# Mutating a minibinder against IF-3

The target is bacterial translation initiation factor IF-3.

Target sequence: MARPRPTRRPRNDDKPRVNNEIRASEVRLIKPDEEHEIVSVQKALQIAESFNMDLVEVAPNAKPPVCKVIDFGKFMYEKKKKEKEAKKKQHTIQVKELRFRPTTDDHDLEFKTRHAREFLEGGDKVKATVQFRGRDMLYTEQGEELLKNLAEELSDVSKIESNPTMEGRRMIMILSPSKD

Starting binder, the first reference: SEEEEEAALKRIKFRWPLMEYVFKNILSDEELAEMKRLFDKAIEAIEENGDIEEAEKYVNKAQEFVGRILQ

Folding the sequences together gives this model.
């Protein structure tokens, strides 16, 4: 029996490293006045503290990593505010995307179907996308069948707003909540 | 896996607004556009091909590009 090879999974953390989370020993530090210099991470932390701000690792794969002294709380607040304003310009109904492949296995299909039902019951639209990669383009009929079956299974809570349609290498269907 | 692809997209889509916020007053409009192009290619690599390694190459290129400009 072959022992499975350990694989390095991507980090699930979508936020940058800040302050004491930064692991590099030297960084290119951008100060609030936009001047920059290479300093130790300890010095960079001291500088950020002197401004009552955060040290944020903004380009970890630069050599050396690039860090900025910024008010990270303010950045997050402004980012959330922009996202809220964009939602306000849309209708209150959100569109949730679920991605499939023509070869999506039954387990993943059942899992994603349950999520689609939850979104529709919550009043959101579902954008169901079949992605065709490499040789998947040979299976466009299977992708269409997958989407039609999904629509049928969800017909008690949804209606088809947009029928399956190819856009480049993606087949897209939109389901909207059904009113009973 | 599709979960790993979604996690990578989430990281990339968070990272671009941060880099734009930090560098908009440091880089020229043309330099910012090149960073944006590289981030768009990273997203495309995952969305079109599920290729996380290719996507991370584009993100790394954008980060290295900024590093070279600041030297």

Nothing here is measured; all structures and outcomes are computed predictions.

## Design 1

Should I prioritize R11N, V22A and L70V when choosing binders to make?

Result: No particular reason; predicted binding is about unchanged, and the reference stays. The smaller side chains keep some packing: binder Asn11 on target Asp13, binder Ala22 on target Val58, and binder Val70 on target Arg28 and His36. New backbone hydrogen bonds may offset what is lost.

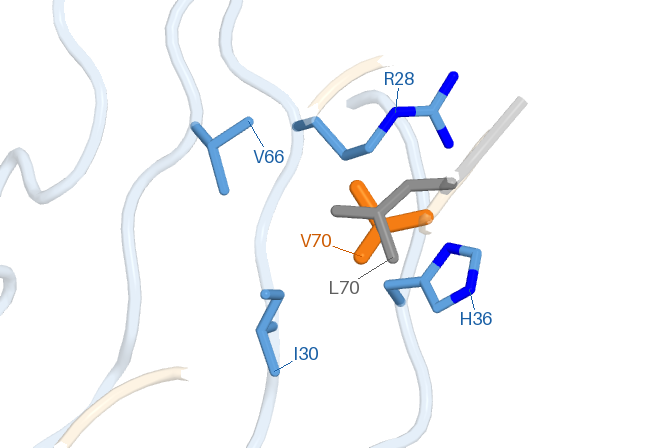
L70V, with the old side chain gray, the new one orange, and target Arg28, Ile30, His36 and Val66 blue. The close-ups each come from a single predicted structure, whose polar contacts are dashed; the text follows the consensus of the predictions, so the two can differ.

## Design 2

Could you check whether E2Q, I46E and L70T give the target a stronger partner than the reference?

Result: No, a weaker one is predicted. Binder Gln2 loses a salt bridge to target Lys112, and binder Glu46 a backbone hydrogen bond to target Arg133. On helix 3, Thr70 makes backbone hydrogen bonds but lacks leucine's packing, perhaps being too small and polar.

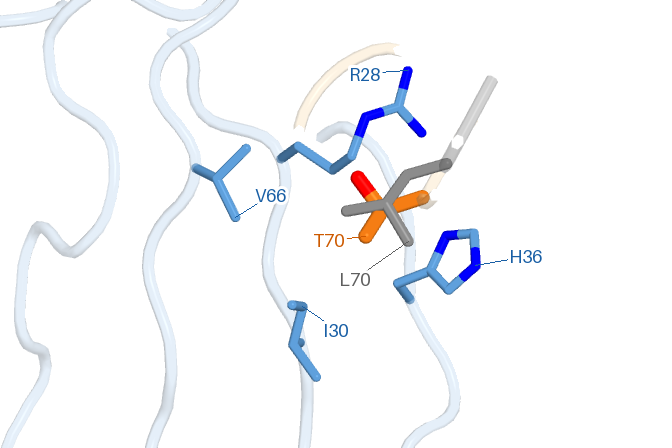
L70T beside target Arg28, Ile30, His36 and Val66.

## Design 3

Do L18V, I46D and Q63Y impair binding?

Result: Yes, predicted binding is severely impaired. In the reference, binder Leu18 rests against target Pro16, Val58 and Phe75, while binder Gln63 hydrogen-bonds to target Asn61. The variant cannot be placed reliably, leaving the cause unresolved.

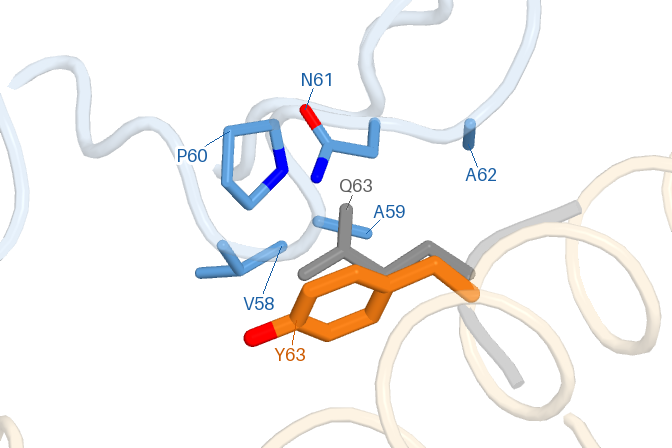
Q63Y beside target Ala59, Pro60 and Asn61.

## Design 4

Should I prioritize F23V, I46W and G67V?

Result: No, deprioritize them; predicted binding falls sharply. Shrinking Phe23 on binder helix 1 removes its hydrophobic contacts with target strand residues Ile30, Val58 and Val66. Binder Trp46 loses the backbone bond to target Arg133, and binder Val67 adds bulk with only glancing contact.

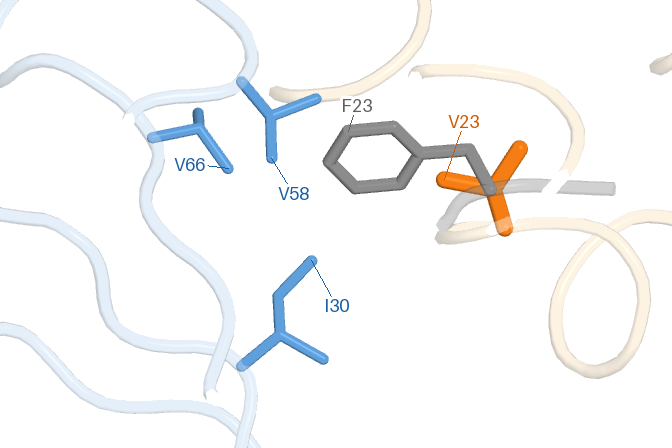
F23V beside target Ile30, Val58 and Val66.

## Design 5

Could you check whether E5Y, L18F and E47A make a stronger partner?

Result: No, a weaker one is expected. Binder Phe18 additionally reaches target Val56, Ile70 and Phe72, but the binder shifts, so extra contact need not mean better fit. Replacing the glutamates removes a salt bridge to target Arg133 and packing against target Arg99.

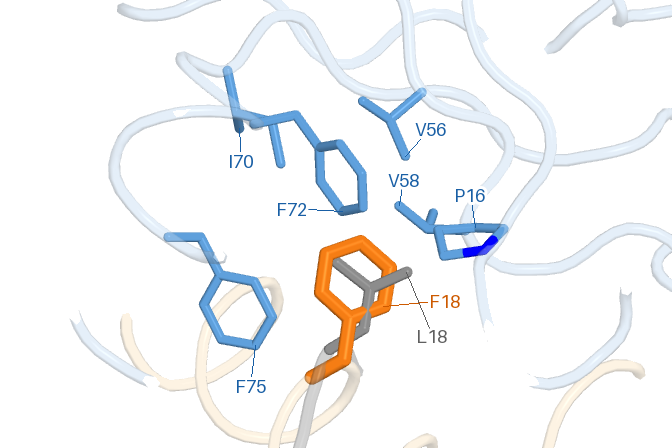
L18F among target Pro16, Val56, Val58, Ile70, Phe72 and Phe75.

## Design 6

Do Y21L, G50Q and G67Y impair binding?

Result: Yes, modelled binding is greatly impaired. Binder Leu21 still meets target Phe75, while Gln50, in a binder loop, loses only a faint contact. Binder Tyr67 gains packing along target Ala62 to Pro64, yet interactions with target Arg99 and Arg133 disappear elsewhere. Bulk replacing Gly67 may disturb the binder's seating.

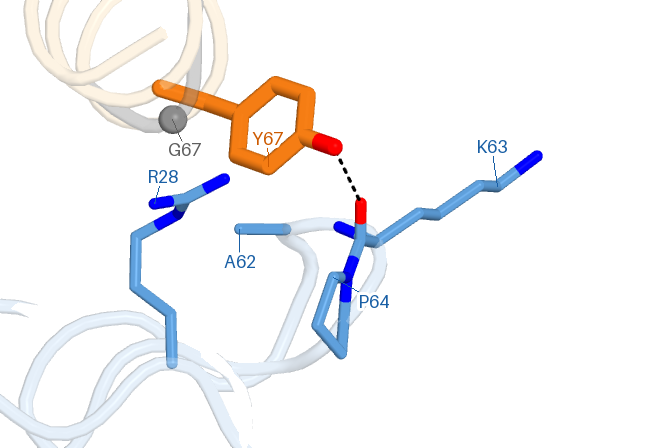
G67Y beside target Ala62, Lys63 and Pro64.

## Design 7

Should E4D, F14M and F23Y be a priority?

Result: No; predicted binding falls steeply, and no dependable pose emerges. In the reference, binder Glu4 makes no lasting contact, but binder Phe14 nestles against target Pro16, Phe72, Phe75 and Met76. Losing that ring, or adding a hydroxyl at hydrophobic binder position 23, could be responsible.

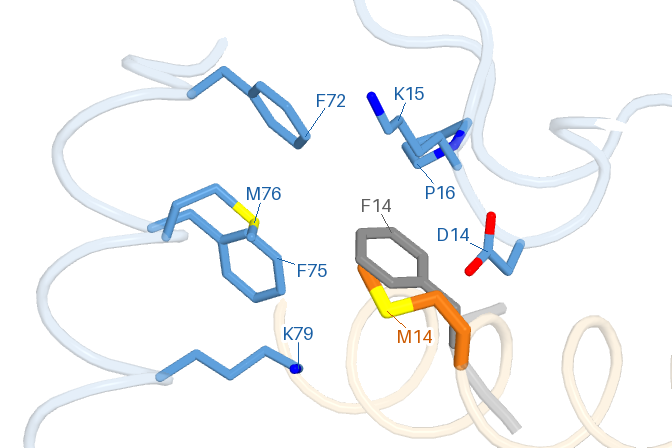
F14M among target Pro16, Phe72, Phe75 and Met76.

## Design 8

Would E48T, Q63I and L70E give the target a stronger partner?

Result: No, a much weaker one is predicted. Binder Ile63 cannot reproduce glutamine's hydrogen bonds to target Asn61. Binder Glu70 keeps packing against target Arg28 but loses His36 and Val66, suggesting that charge substitutes poorly for nonpolar surface. Binder position 48 only grazes the target either way.

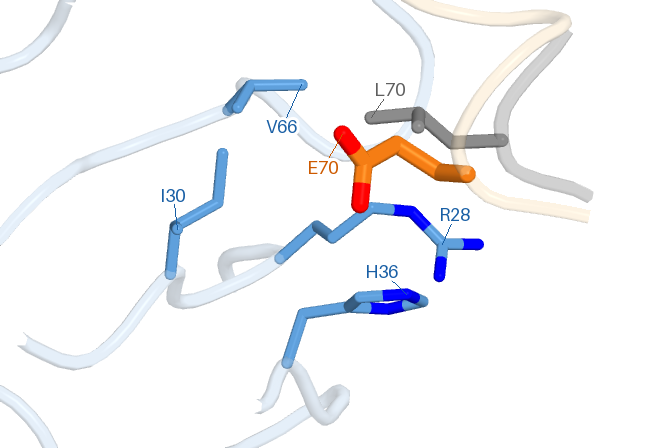
L70E beside target Arg28, Ile30, His36 and Val66.

## Design 9

Do R11A, N60A and L70M impair binding?

Result: No, they improve predicted binding, and this design becomes the reference. Flexible binder Met70 keeps leucine's packing partners and adds target Ile30. Binder Ala11 lies against target Asn12 and Asp13, and binder Ala60 against target Asn61. All three positions give up hydrogen bonds, so better packing may compensate, though no mutation is tested alone.

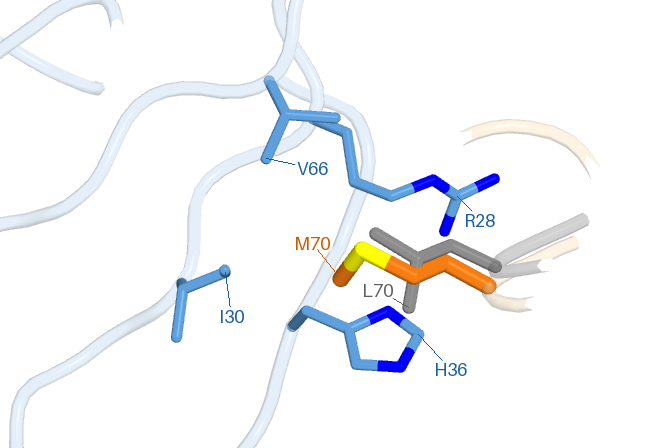
L70M beside target Arg28, Ile30, His36 and Val66.

## Design 10

Should I prioritize adding A7T, L9D and L18W?

Result: No; computed binding drops sharply. Binder Thr7, like alanine, only brushes target Asn12, while binder Asp9 gains a salt bridge to target Arg99. Binder Trp18 adds target Val56, but neighboring binder Phe14 loses target Lys15 and Pro16, suggesting that the large ring crowds their shared patch.

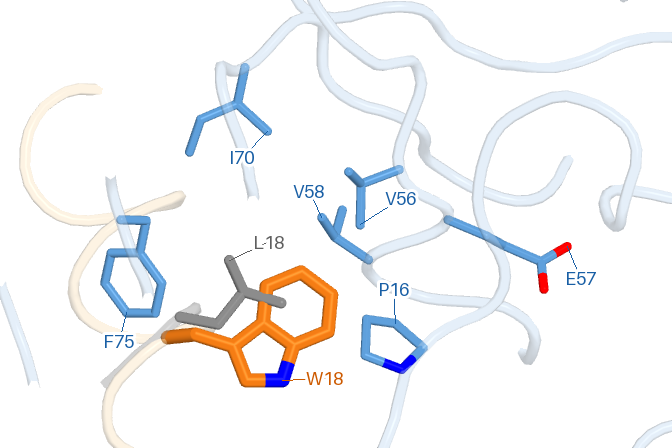
L18W among target Pro16, Val56, Val58 and Phe75.

## Design 11

Could you check whether L9Y, F14V and Q63F make a stronger partner?

Result: No, a weaker one is predicted. Binder Val14 gives up nearly all of phenylalanine's packing, and binder Phe63 loses the hydrogen bond to the backbone of target Asn61. Binder Tyr9 settles against target Arg99, apparently without making up the difference.

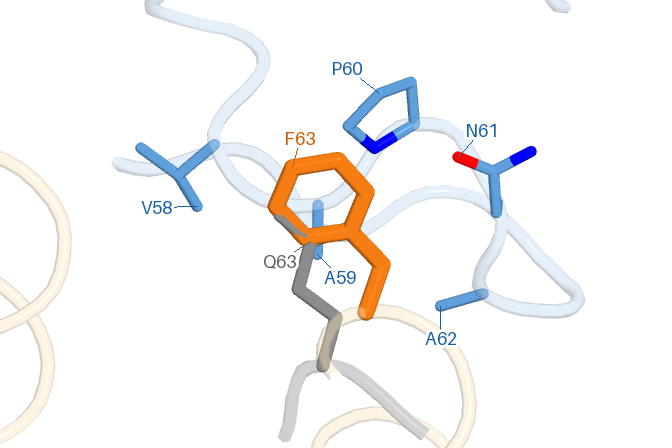
Q63F beside target Ala59, Pro60 and Asn61.

## Design 12

Do Y21F, Q63N and M70Y impair binding?

Result: Yes, predicted binding suffers greatly. Binder Phe21 adds target Ile70 to its contacts. The shorter binder Asn63 loses target Pro60 and bonds to the side chain of Asn61 instead of its backbone, while binder Tyr70 loses target Val66. These modest changes do not fully explain the drop.

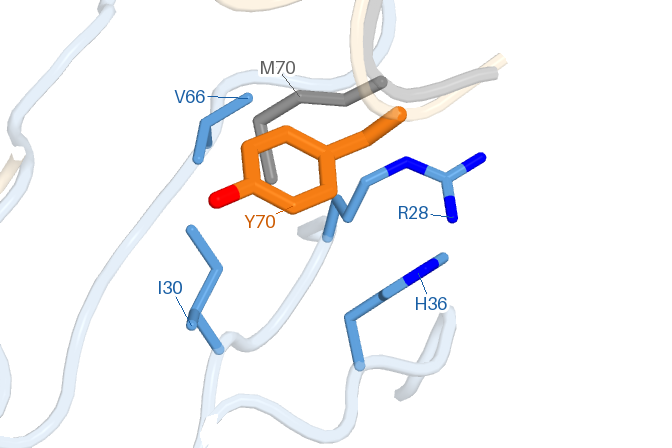
M70Y beside target Arg28, Ile30, His36 and Val66.

## Design 13

Should I put E6D, L9Q and F23T first in line?

Result: No, deprioritize them; expected binding falls. Binder positions 6 and 9 lose only marginal contacts. The likelier cause is small, polar binder Thr23, which no longer covers target Ile30, Val58 and Val66.

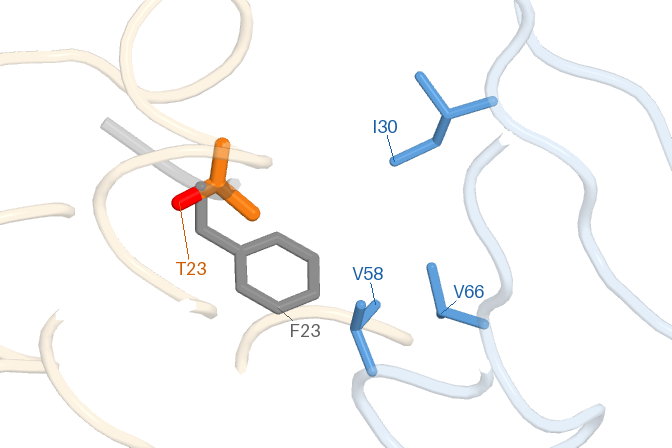
F23T beside target Ile30, Val58 and Val66.

## Design 14

Would E2P, N49R and E56A make a stronger partner than the reference?

Result: No, a roughly equivalent one is predicted. Binder Pro2 loses hydrogen bonds and the salt bridge to target Lys112, but also escapes repulsion from target Asp108. Binder Arg49 loses a backbone bond to target Arg133, and binder Ala56 a faint contact. These interactions appear dispensable on balance, and the reference stays.

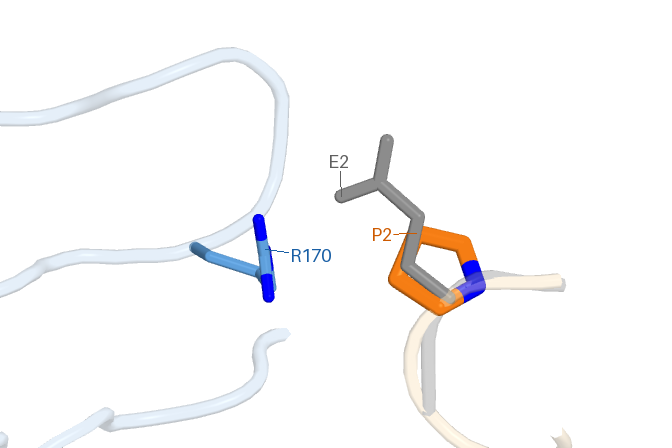
E2P with target Arg170, the old binder overlaid on the new pose.

## Design 15

Do A8N, L18H and E56R impair binding?

Result: Yes, computed binding is severely impaired, with no trustworthy placement. In the reference, binder Ala8 and Glu56 merely skim target Asn12. Suspicion therefore falls on binder His18, a polar replacement for the leucine facing nonpolar target Pro16, Val58 and Phe75.

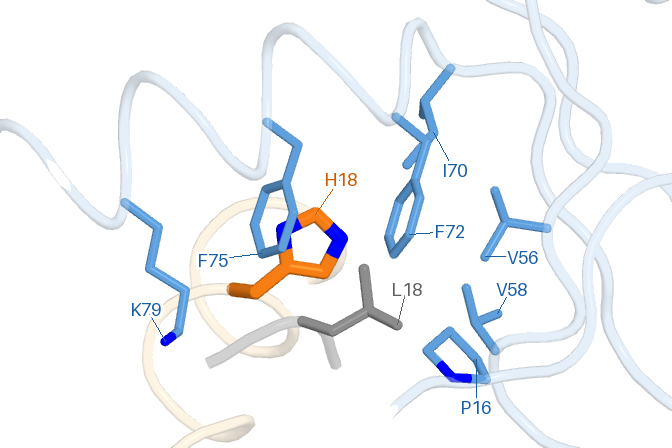
L18H near target Pro16, Val58 and Phe75, the variant overlaid on the earlier design's pose.

## Design 16

Should I prioritize P17A, E54L and M70L?

Result: Yes; predicted binding rises, and this becomes the reference. Binder Ala17 keeps proline's contact with target Lys79, and binder position 54 still has no lasting target contact. Restored binder Leu70 regains its backbone bond to target Arg28 but loses Ile30. The contacts explain little; replacing proline may steady helix 1.

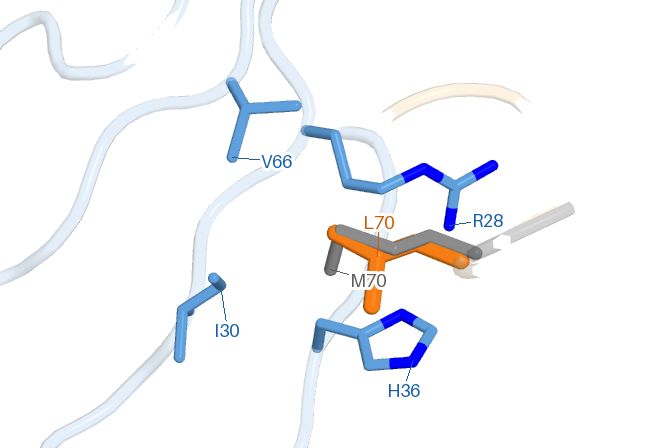
M70L beside target Arg28, Ile30, His36 and Val66.

## Design 17

Could you check whether E2R, I26L and I43V make a stronger partner?

Result: No, a comparable one is predicted, so the reference stays. Binder Leu26 meets target Ile30 and Glu34 as the similarly sized isoleucine does. Binder positions 2 and 43 have no persistent target contact before or after.

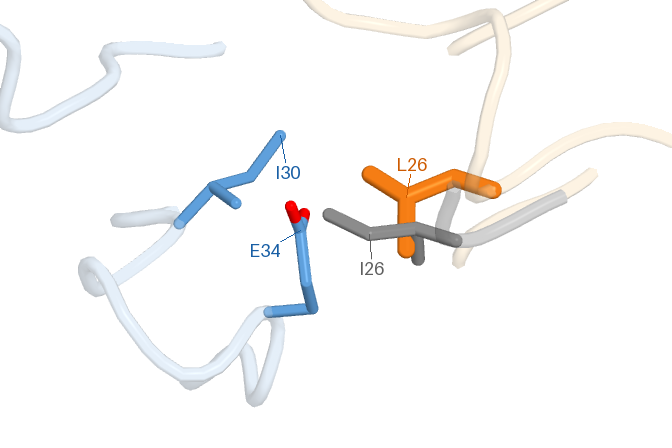
I26L beside target Ile30 and Glu34.

## What does this target want from a binder?

Design 16 is the best overall. It carries R11A, P17A, E54L and N60A, and is predicted to bind far better than the start, with a confidently modelled interface.

Final sequence: SEEEEEAALKAIKFRWALMEYVFKNILSDEELAEMKRLFDKAIEAIEENGDIELAEKYVAKAQEFVGRILQ

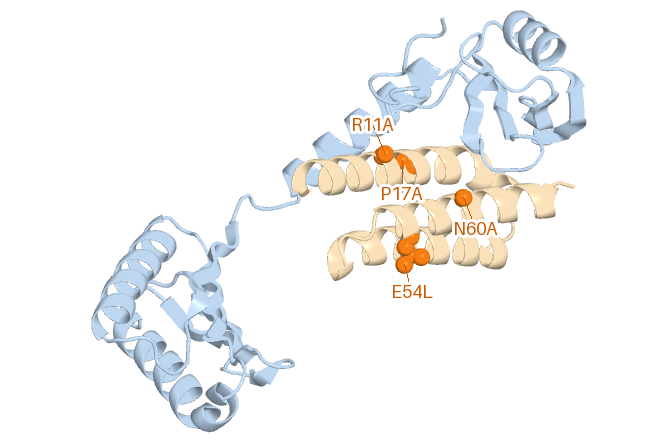
The final complex, with the target pale blue, the binder pale orange, and side chains differing from the start as orange spheres.

Because mutations come in groups, each preference is an inference. The predictions favor a hydrophobic face on binder helix 1: Phe14 against target Pro16, Phe72, Phe75 and Met76; medium-sized Leu18 against target Val56, Val58 and Phe75; and Phe23 over target Ile30 and Val58.

On binder helix 3, they favor Gln63, which hydrogen-bonds to the backbone of target Asn61, and leucine or methionine at position 70, against target Arg28, His36 and Val66. Alanine suits binder positions 11, 17 and 60.

The predictions argue against shrinking either binder phenylalanine or making it polar, resizing Leu18 or making it polar, replacing Gln63, and adding bulk at Gly67. Designs replacing binder Leu9, Tyr21 or Ile46 also fare worse, though always alongside other suspect mutations.